The target is a DUF2158 domain-containing protein from Aeromonas, or possibly one domain of it.

Target sequence: MGRRLGGRMKVGEAVKLKGGGPSMTILIVDEVSAECLWFTSDYQLQRATFPLAVLDLVKKEIPYTPPKPGLSRTL

Starting nanobody, numbered sequentially along the chain: EVQLVESGGGLVQAGGSLRLSCAASGRTDGIASMGWFRQAPGKERTFVARIYFSDGSTYYADSVKGRFTISRDNAKNTVYLQMNSLKPEDTAIYYCAALVRLPGLRQERYWGQGTQVTVSS

Predicted starting complex, target first:
Amino acid sequence: MGRRLGGRMKVGEAVKLKGGGPSMTILIVDEVSAECLWFTSDYQLQRATFPLAVLDLVKKEIPYTPPKPGLSRTL
Amino acid sequence: EVQLVESGGGLVQAGGSLRLSCAASGRTDGIASMGWFRQAPGKERTFVARIYFSDGSTYYADSVKGRFTISRDNAKNTVYLQMNSLKPEDTAIYYCAALVRLPGLRQERYWGQGTQVTVSS
């Protein structure tokens, strides 16, 4: 019971709103909400709190994988 | 090194009200938020309400929205939980909690010892 939503959301992780928006850094987080920081395009520091339910972790990178033309053993 | 002291628990009839208080002392300058959790007999401790010190934002469990209000005395590190329209299912030990910001992008949570709330029908 009491299991947290988004179990990988930790202080220091990058997140964004599920509906879109800037990448933000988590400063404080608990089972239901987080306080986040980010900069606007004109370099103004912003801080706000959000329910975890509206946040997604920002993916670090997606490696390019060439299309598979079927099973190949020539590699 | 943050101490939390709860007060205001007791026995109340269904439909009644109680106000809980939690005072923080010690090294309070790093407190980012305070809130309340509760633990009913045989159940795990669950979130009730939280207030952030930075902007006053509040968050509530669905089961208490519209009935409970968390607030803070800005001049003190004291938070309150006003509990209205109490139901027997609100019977629990209520724990105050504080989240403290630590250097190095870390956090730590402190708990009070709890105060019993019993709602009779």

All structures and changes in binding described here are computed, not measured.

Q: The binder's Arg101, in CDR3, rests against the target's Ile28 and forms a salt bridge with Glu35. Should R101Y be considered a gain-of-binding variant?

A: Yes, it is predicted to gain binding and becomes the baseline. Tyr101 keeps Ile28, adds Leu27 and hydrogen-bonds to Glu35, while the binder's Leu105 reaches the target's Gly12. The ring probably covers the hydrophobic patch better while still offering the acid a partner.

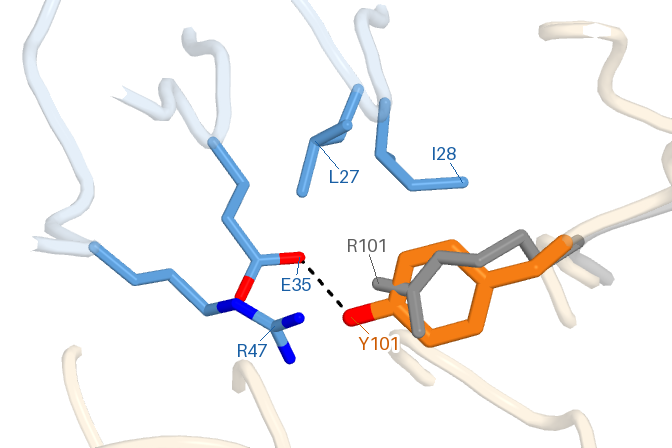
R101Y beside the target's Leu27, Ile28 and Glu35, with the old side chain gray, the new one orange and target residues blue. Each close-up shows one of several predicted models, with close polar atoms joined by dashes; a bond that most other predictions lack is treated as absent in the text.

Q: In CDR2, Asp55 hydrogen-bonds to the target's Thr49. Tyr59 lies against Ser33, Thr49, Phe50 and Pro51, hydrogen-bonding to Thr49 and the Phe50 backbone. What do D55N and Y59F together do to binding?

A: They enhance predicted binding, and both join the baseline. Phe59 keeps the packing without the hydrogen bonds, and Asn55 only grazes the target's Ala48 and Thr49. Those bonds seem dispensable, but neither mutation can be credited alone.

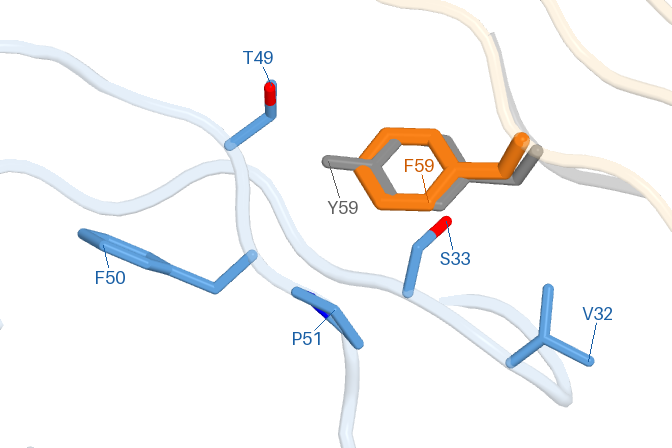
Y59F beside the target's Ser33, Thr49, Phe50 and Pro51.

Q: Tyr52 in CDR2 packs against the target's Ser33, Ala34, Glu35 and Thr49, hydrogen-bonding to both the side chain and backbone of Ser33. Arg106 in CDR3 brushes Val11. Does combining Y52A and R106K reduce affinity?

A: Yes, predicted affinity falls sharply, and the baseline stays. Ala52 touches only Thr49, and the binder's Ser57 loses its hydrogen bond to that residue. Lys106 still brushes Val11, so the missing tyrosine is the likelier cause, though it is not isolated here.

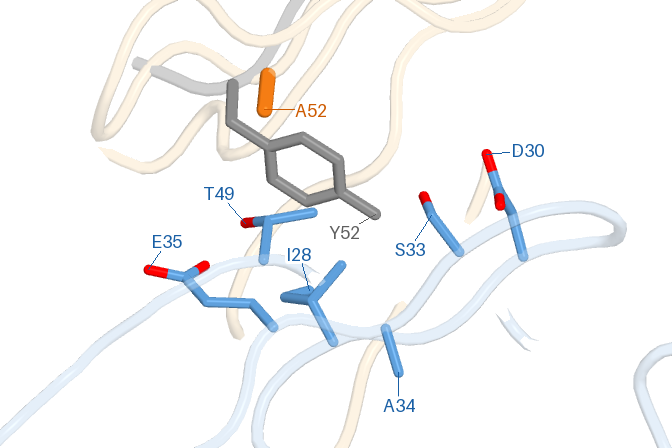
Y52A beside the target's Ser33, Ala34, Glu35 and Thr49.

Q: Leu105 in CDR3 sits against the target's Gly12. Is L105F a gain-of-binding variant?

A: No, the predicted effect is about neutral, so leucine stays. Phe105 touches the target's Val11 and Thr25 as well as Gly12. The site appears to have room for a ring without rewarding the extra contact.

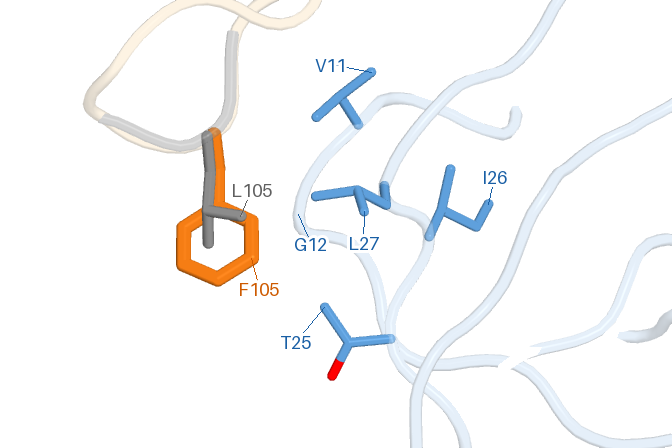
L105F beside the target's Val11, Gly12 and Thr25.

Q: Tyr101 covers the target's Leu27 and Ile28 and hydrogen-bonds to Glu35. How does the reversion Y101R affect binding?

A: It impairs predicted binding and is dropped. Arginine restores the Glu35 salt bridge and keeps Ile28, but loses Leu27. As in the first trial, ring packing plus a neutral hydrogen bond seems worth more here than a charge pair.

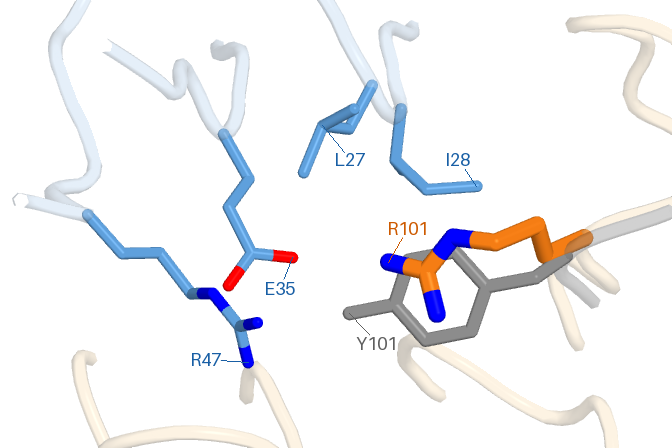
Y101R beside the target's Leu27, Ile28 and Glu35.

Q: Arg109 in CDR3 forms a salt bridge with the target's Glu31. Does R109M lower affinity?

A: Yes, it is expected to lower it greatly, and arginine stays. The variant cannot be placed reliably on the target. Methionine is long and flexible but uncharged, which suggests that this salt bridge is an important anchor.

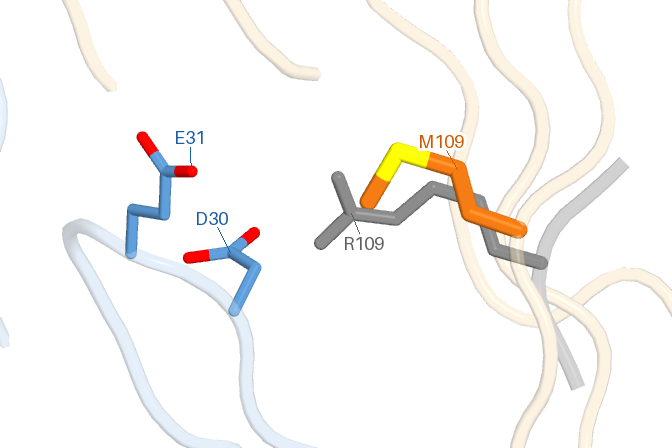
R109M beside the target's Asp30 and Glu31.

Q: Val100 in CDR3 only skims the target's Ile28. Should V100L count as a gain in binding?

A: No, modelled binding is about the same, and valine stays. Leu100 also just skims Ile28, and the binder's Tyr52 loses its bond to the Ser33 backbone. Position 100 probably contributes too little contact for a similar side chain to matter.

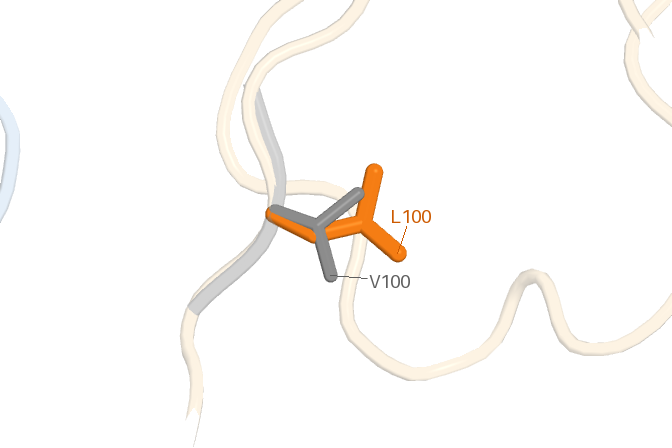
V100L, with the old binder laid onto the new pose and no target residue near enough to draw.

Q: Tyr52 spans the target's Ser33, Ala34, Glu35 and Thr49, with hydrogen bonds to Ser33. What does Y52H do to binding?

A: It severely impairs predicted binding and is set aside. No dependable pose emerges. Histidine is aromatic and can hydrogen-bond, but it may be too short to reach Ser33 as the tyrosine hydroxyl does.

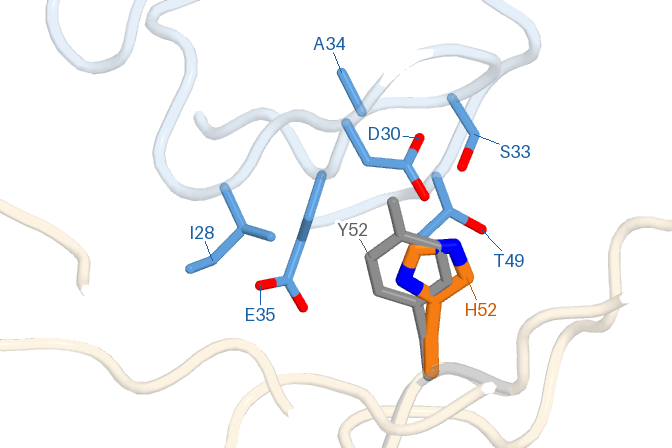
Y52H, laid onto the baseline pose beside the target's Ser33, Glu35 and Thr49.

Q: Does Y52L, at that same tyrosine bonded to the target's Ser33, reduce affinity?

A: Yes, computed affinity drops steeply, so tyrosine remains. Leu52 touches only Thr49. Nearby, the binder's Ser57 loses its hydrogen bond to Thr49, and its Phe59 slips off Ser33. Hydrophobic bulk alone apparently cannot replace a long ring with a polar tip, which may also steady its neighbours.

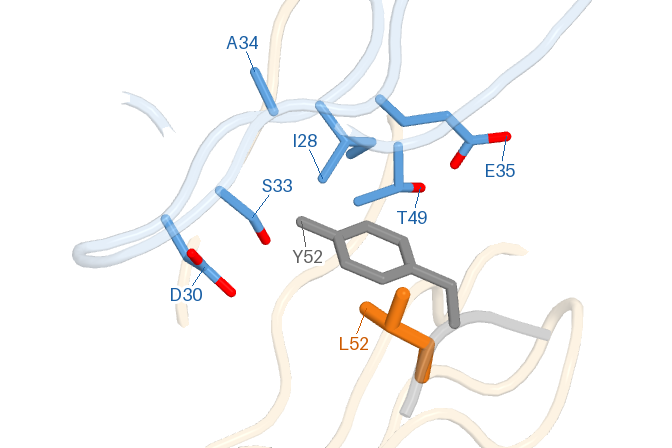
Y52L beside the target's Ser33, Ala34, Glu35 and Thr49.

Q: Gln107 in CDR3 packs against the target's Val11 and Val29 and hydrogen-bonds to the Val29 backbone, while Tyr52 holds Ser33. Is Y52L with Q107E a gain-of-binding variant?

A: No, it is predicted to lose much binding, and neither mutation is kept. Its position on the target is uncertain. Glutamate puts a charge beside two valines and cannot donate a hydrogen bond, but Y52L alone is already very damaging, so the share of Q107E is unknown.

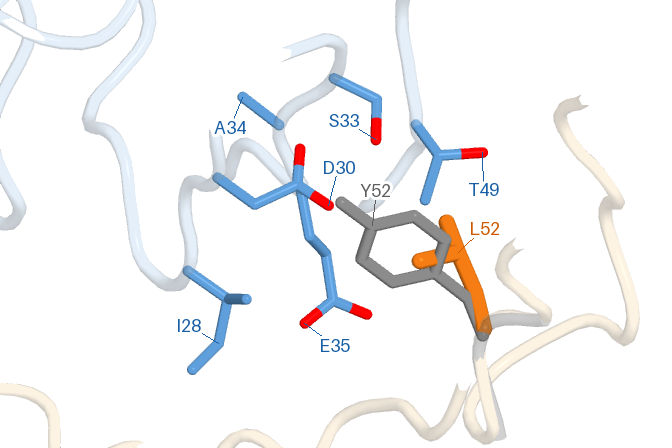
Y52L from the double mutant, laid onto the baseline pose beside the target's Ser33, Glu35 and Thr49.

Q: Tyr101 lies on the target's Leu27 and Ile28 and bonds to Glu35. What happens to binding with Y101W?

A: Predicted binding is heavily impaired, and the baseline holds. Trp101 keeps both hydrophobic contacts but loses the Glu35 hydrogen bond, and fresh contacts from the binder's Tyr52 and Gln107 to Ile28 do not compensate. The site seems to favor tyrosine's particular size and hydroxyl.

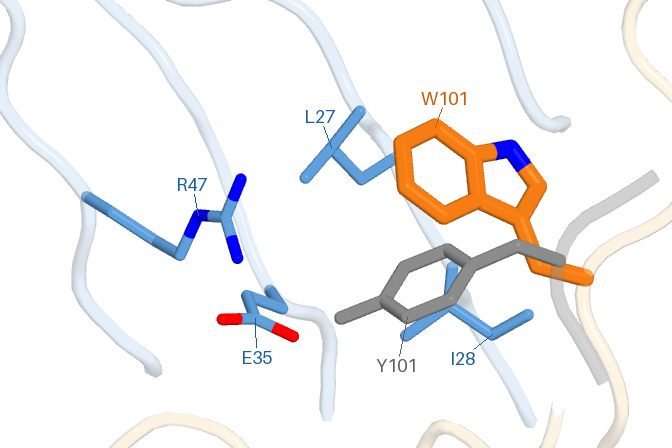
Y101W beside the target's Leu27, Ile28 and Glu35.

Q: Phe59 rests on the target's Ser33, Thr49, Phe50 and Pro51, and Tyr101 engages Leu27, Ile28 and Glu35. Do F59Y and Y101E together reduce affinity?

A: Yes, they reduce it in the prediction, and both are dropped. Tyr59 hydrogen-bonds to Thr49 and the Phe50 backbone again, but Glu101 retains only Leu27. Lost packing and repulsion from Glu35 are plausible causes, although the two mutations are not separated.

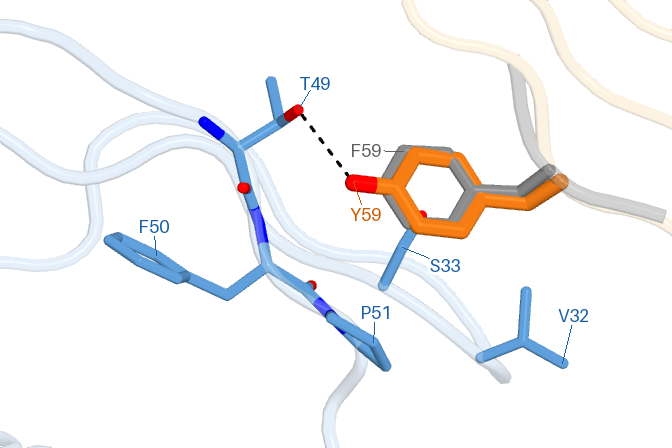
F59Y beside the target's Ser33, Thr49, Phe50 and Pro51.

Q: The binder's Ala32, in CDR1, touches the target's Ile28. Should A32V be considered a gain-of-binding variant?

A: No, a large loss is predicted, so alanine stays. The valine still touches Ile28, but the binder's Tyr101 loses both Ile28 and its Glu35 bond, and framework Phe37 leaves Glu31. The branched side chain probably crowds a tight spot and displaces more valuable contacts.

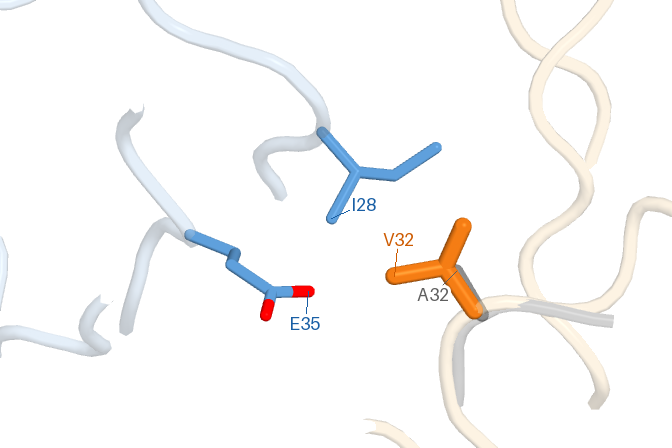
A32V beside the target's Ile28 and Glu35.

Q: Arg50 in CDR2 packs against the target's Asp30 and forms a salt bridge with it. What does R50T do to binding?

A: It enhances predicted binding and enters the baseline. Thr50 makes only glancing contact with the target's Asp30 and Ser33, while the binder's Leu99 settles against Asp30. That Leu99 contact also appears in poorer variants, so the contacts do not explain the gain. Perhaps fitting in a long, charged side chain costs more than its salt bridge returns.

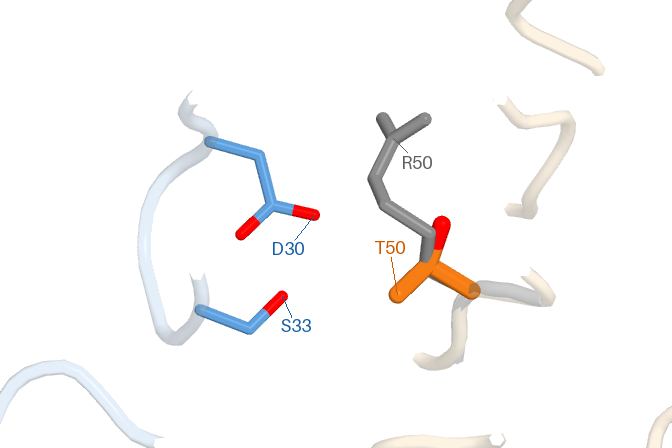
R50T beside the target's Asp30 and Ser33, with the old binder laid onto the new pose.

Q: Gln107 lies against the target's Val11 and Val29 and bonds to the Val29 backbone. Does Q107W reduce affinity?

A: Yes, the predicted reduction is large, and glutamine stays. The modelled complex has no trustworthy arrangement. A rigid indole may be too bulky here and unable to reproduce the slim amide's backbone hydrogen bond.

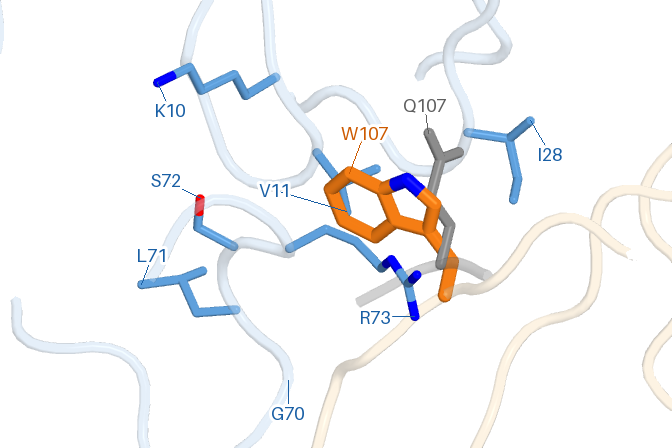
Q107W, laid onto the baseline pose near the target's Lys10, Val11 and Ile28.

Q: In CDR3, Gly104 has no lasting contact with the target, and Arg106 just brushes Val11. Is G104E with R106N a gain-of-binding variant?

A: No, predicted binding is far weaker, and neither is kept. No convincing pose is found, and the sparse original contacts do not explain why. Losing glycine's flexibility could reshape the loop, or the shift toward negative charge could suit the acidic site poorly.

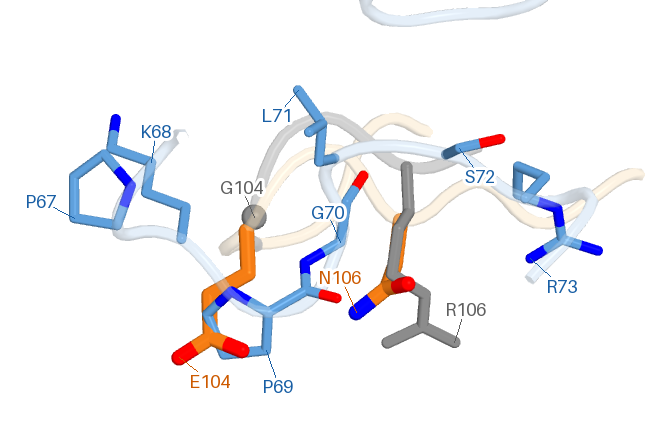
G104E and R106N, laid onto the baseline pose near the target's Pro67 to Arg73.

Q: Which design is best overall?

A: It carries R50T, D55N, Y59F and R101Y. It is predicted to bind far better than the starting nanobody, with a confidently modelled interface.

Final sequence: EVQLVESGGGLVQAGGSLRLSCAASGRTDGIASMGWFRQAPGKERTFVATIYFSNGSTFYADSVKGRFTISRDNAKNTVYLQMNSLKPEDTAIYYCAALVYLPGLRQERYWGQGTQVTVSS

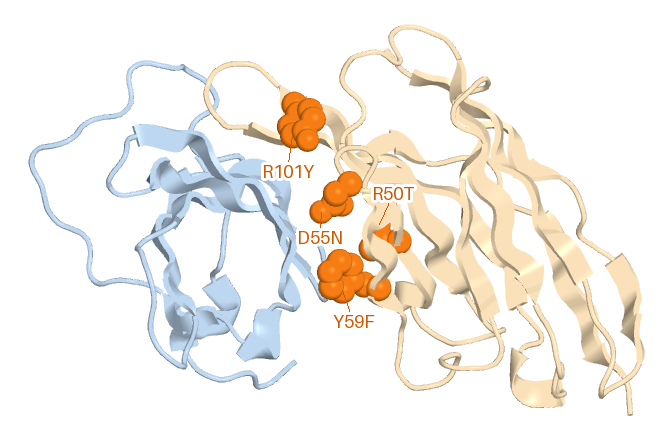
The final complex, with the target pale blue, the binder pale orange and the changed side chains as orange spheres.

Q: What does this target want from a binder?

A: The predictions favor tyrosines at binder positions 52 and 101, each combining packing with hydrogen bonding. Tyr52 holds the target's Ser33, while Tyr101 covers Leu27 and Ile28 and bonds to Glu35. They also favor a positive charge at 109 for the target's Glu31, glutamine at 107 for the Val29 backbone, and a small alanine at 32 against Ile28.

An aromatic ring at 59 lies over the target's Phe50 and Pro51 and needs no hydroxyl. In the final model, the binder's Ser54 bonds to Glu35, its Asn55 and Ser57 bond to Thr49, and framework Phe37 and Phe47 rest on Glu31 and Val32.

The predictions argue against replacing either key tyrosine, adding bulk at 32 or 107, removing the charge at 109, or combining G104E with R106N. Larger hydrophobic residues at 100 and 105 bring no expected benefit. Nor does every target acid need a salt bridge, since threonine at 50 and tyrosine at 101 both fare better than arginine.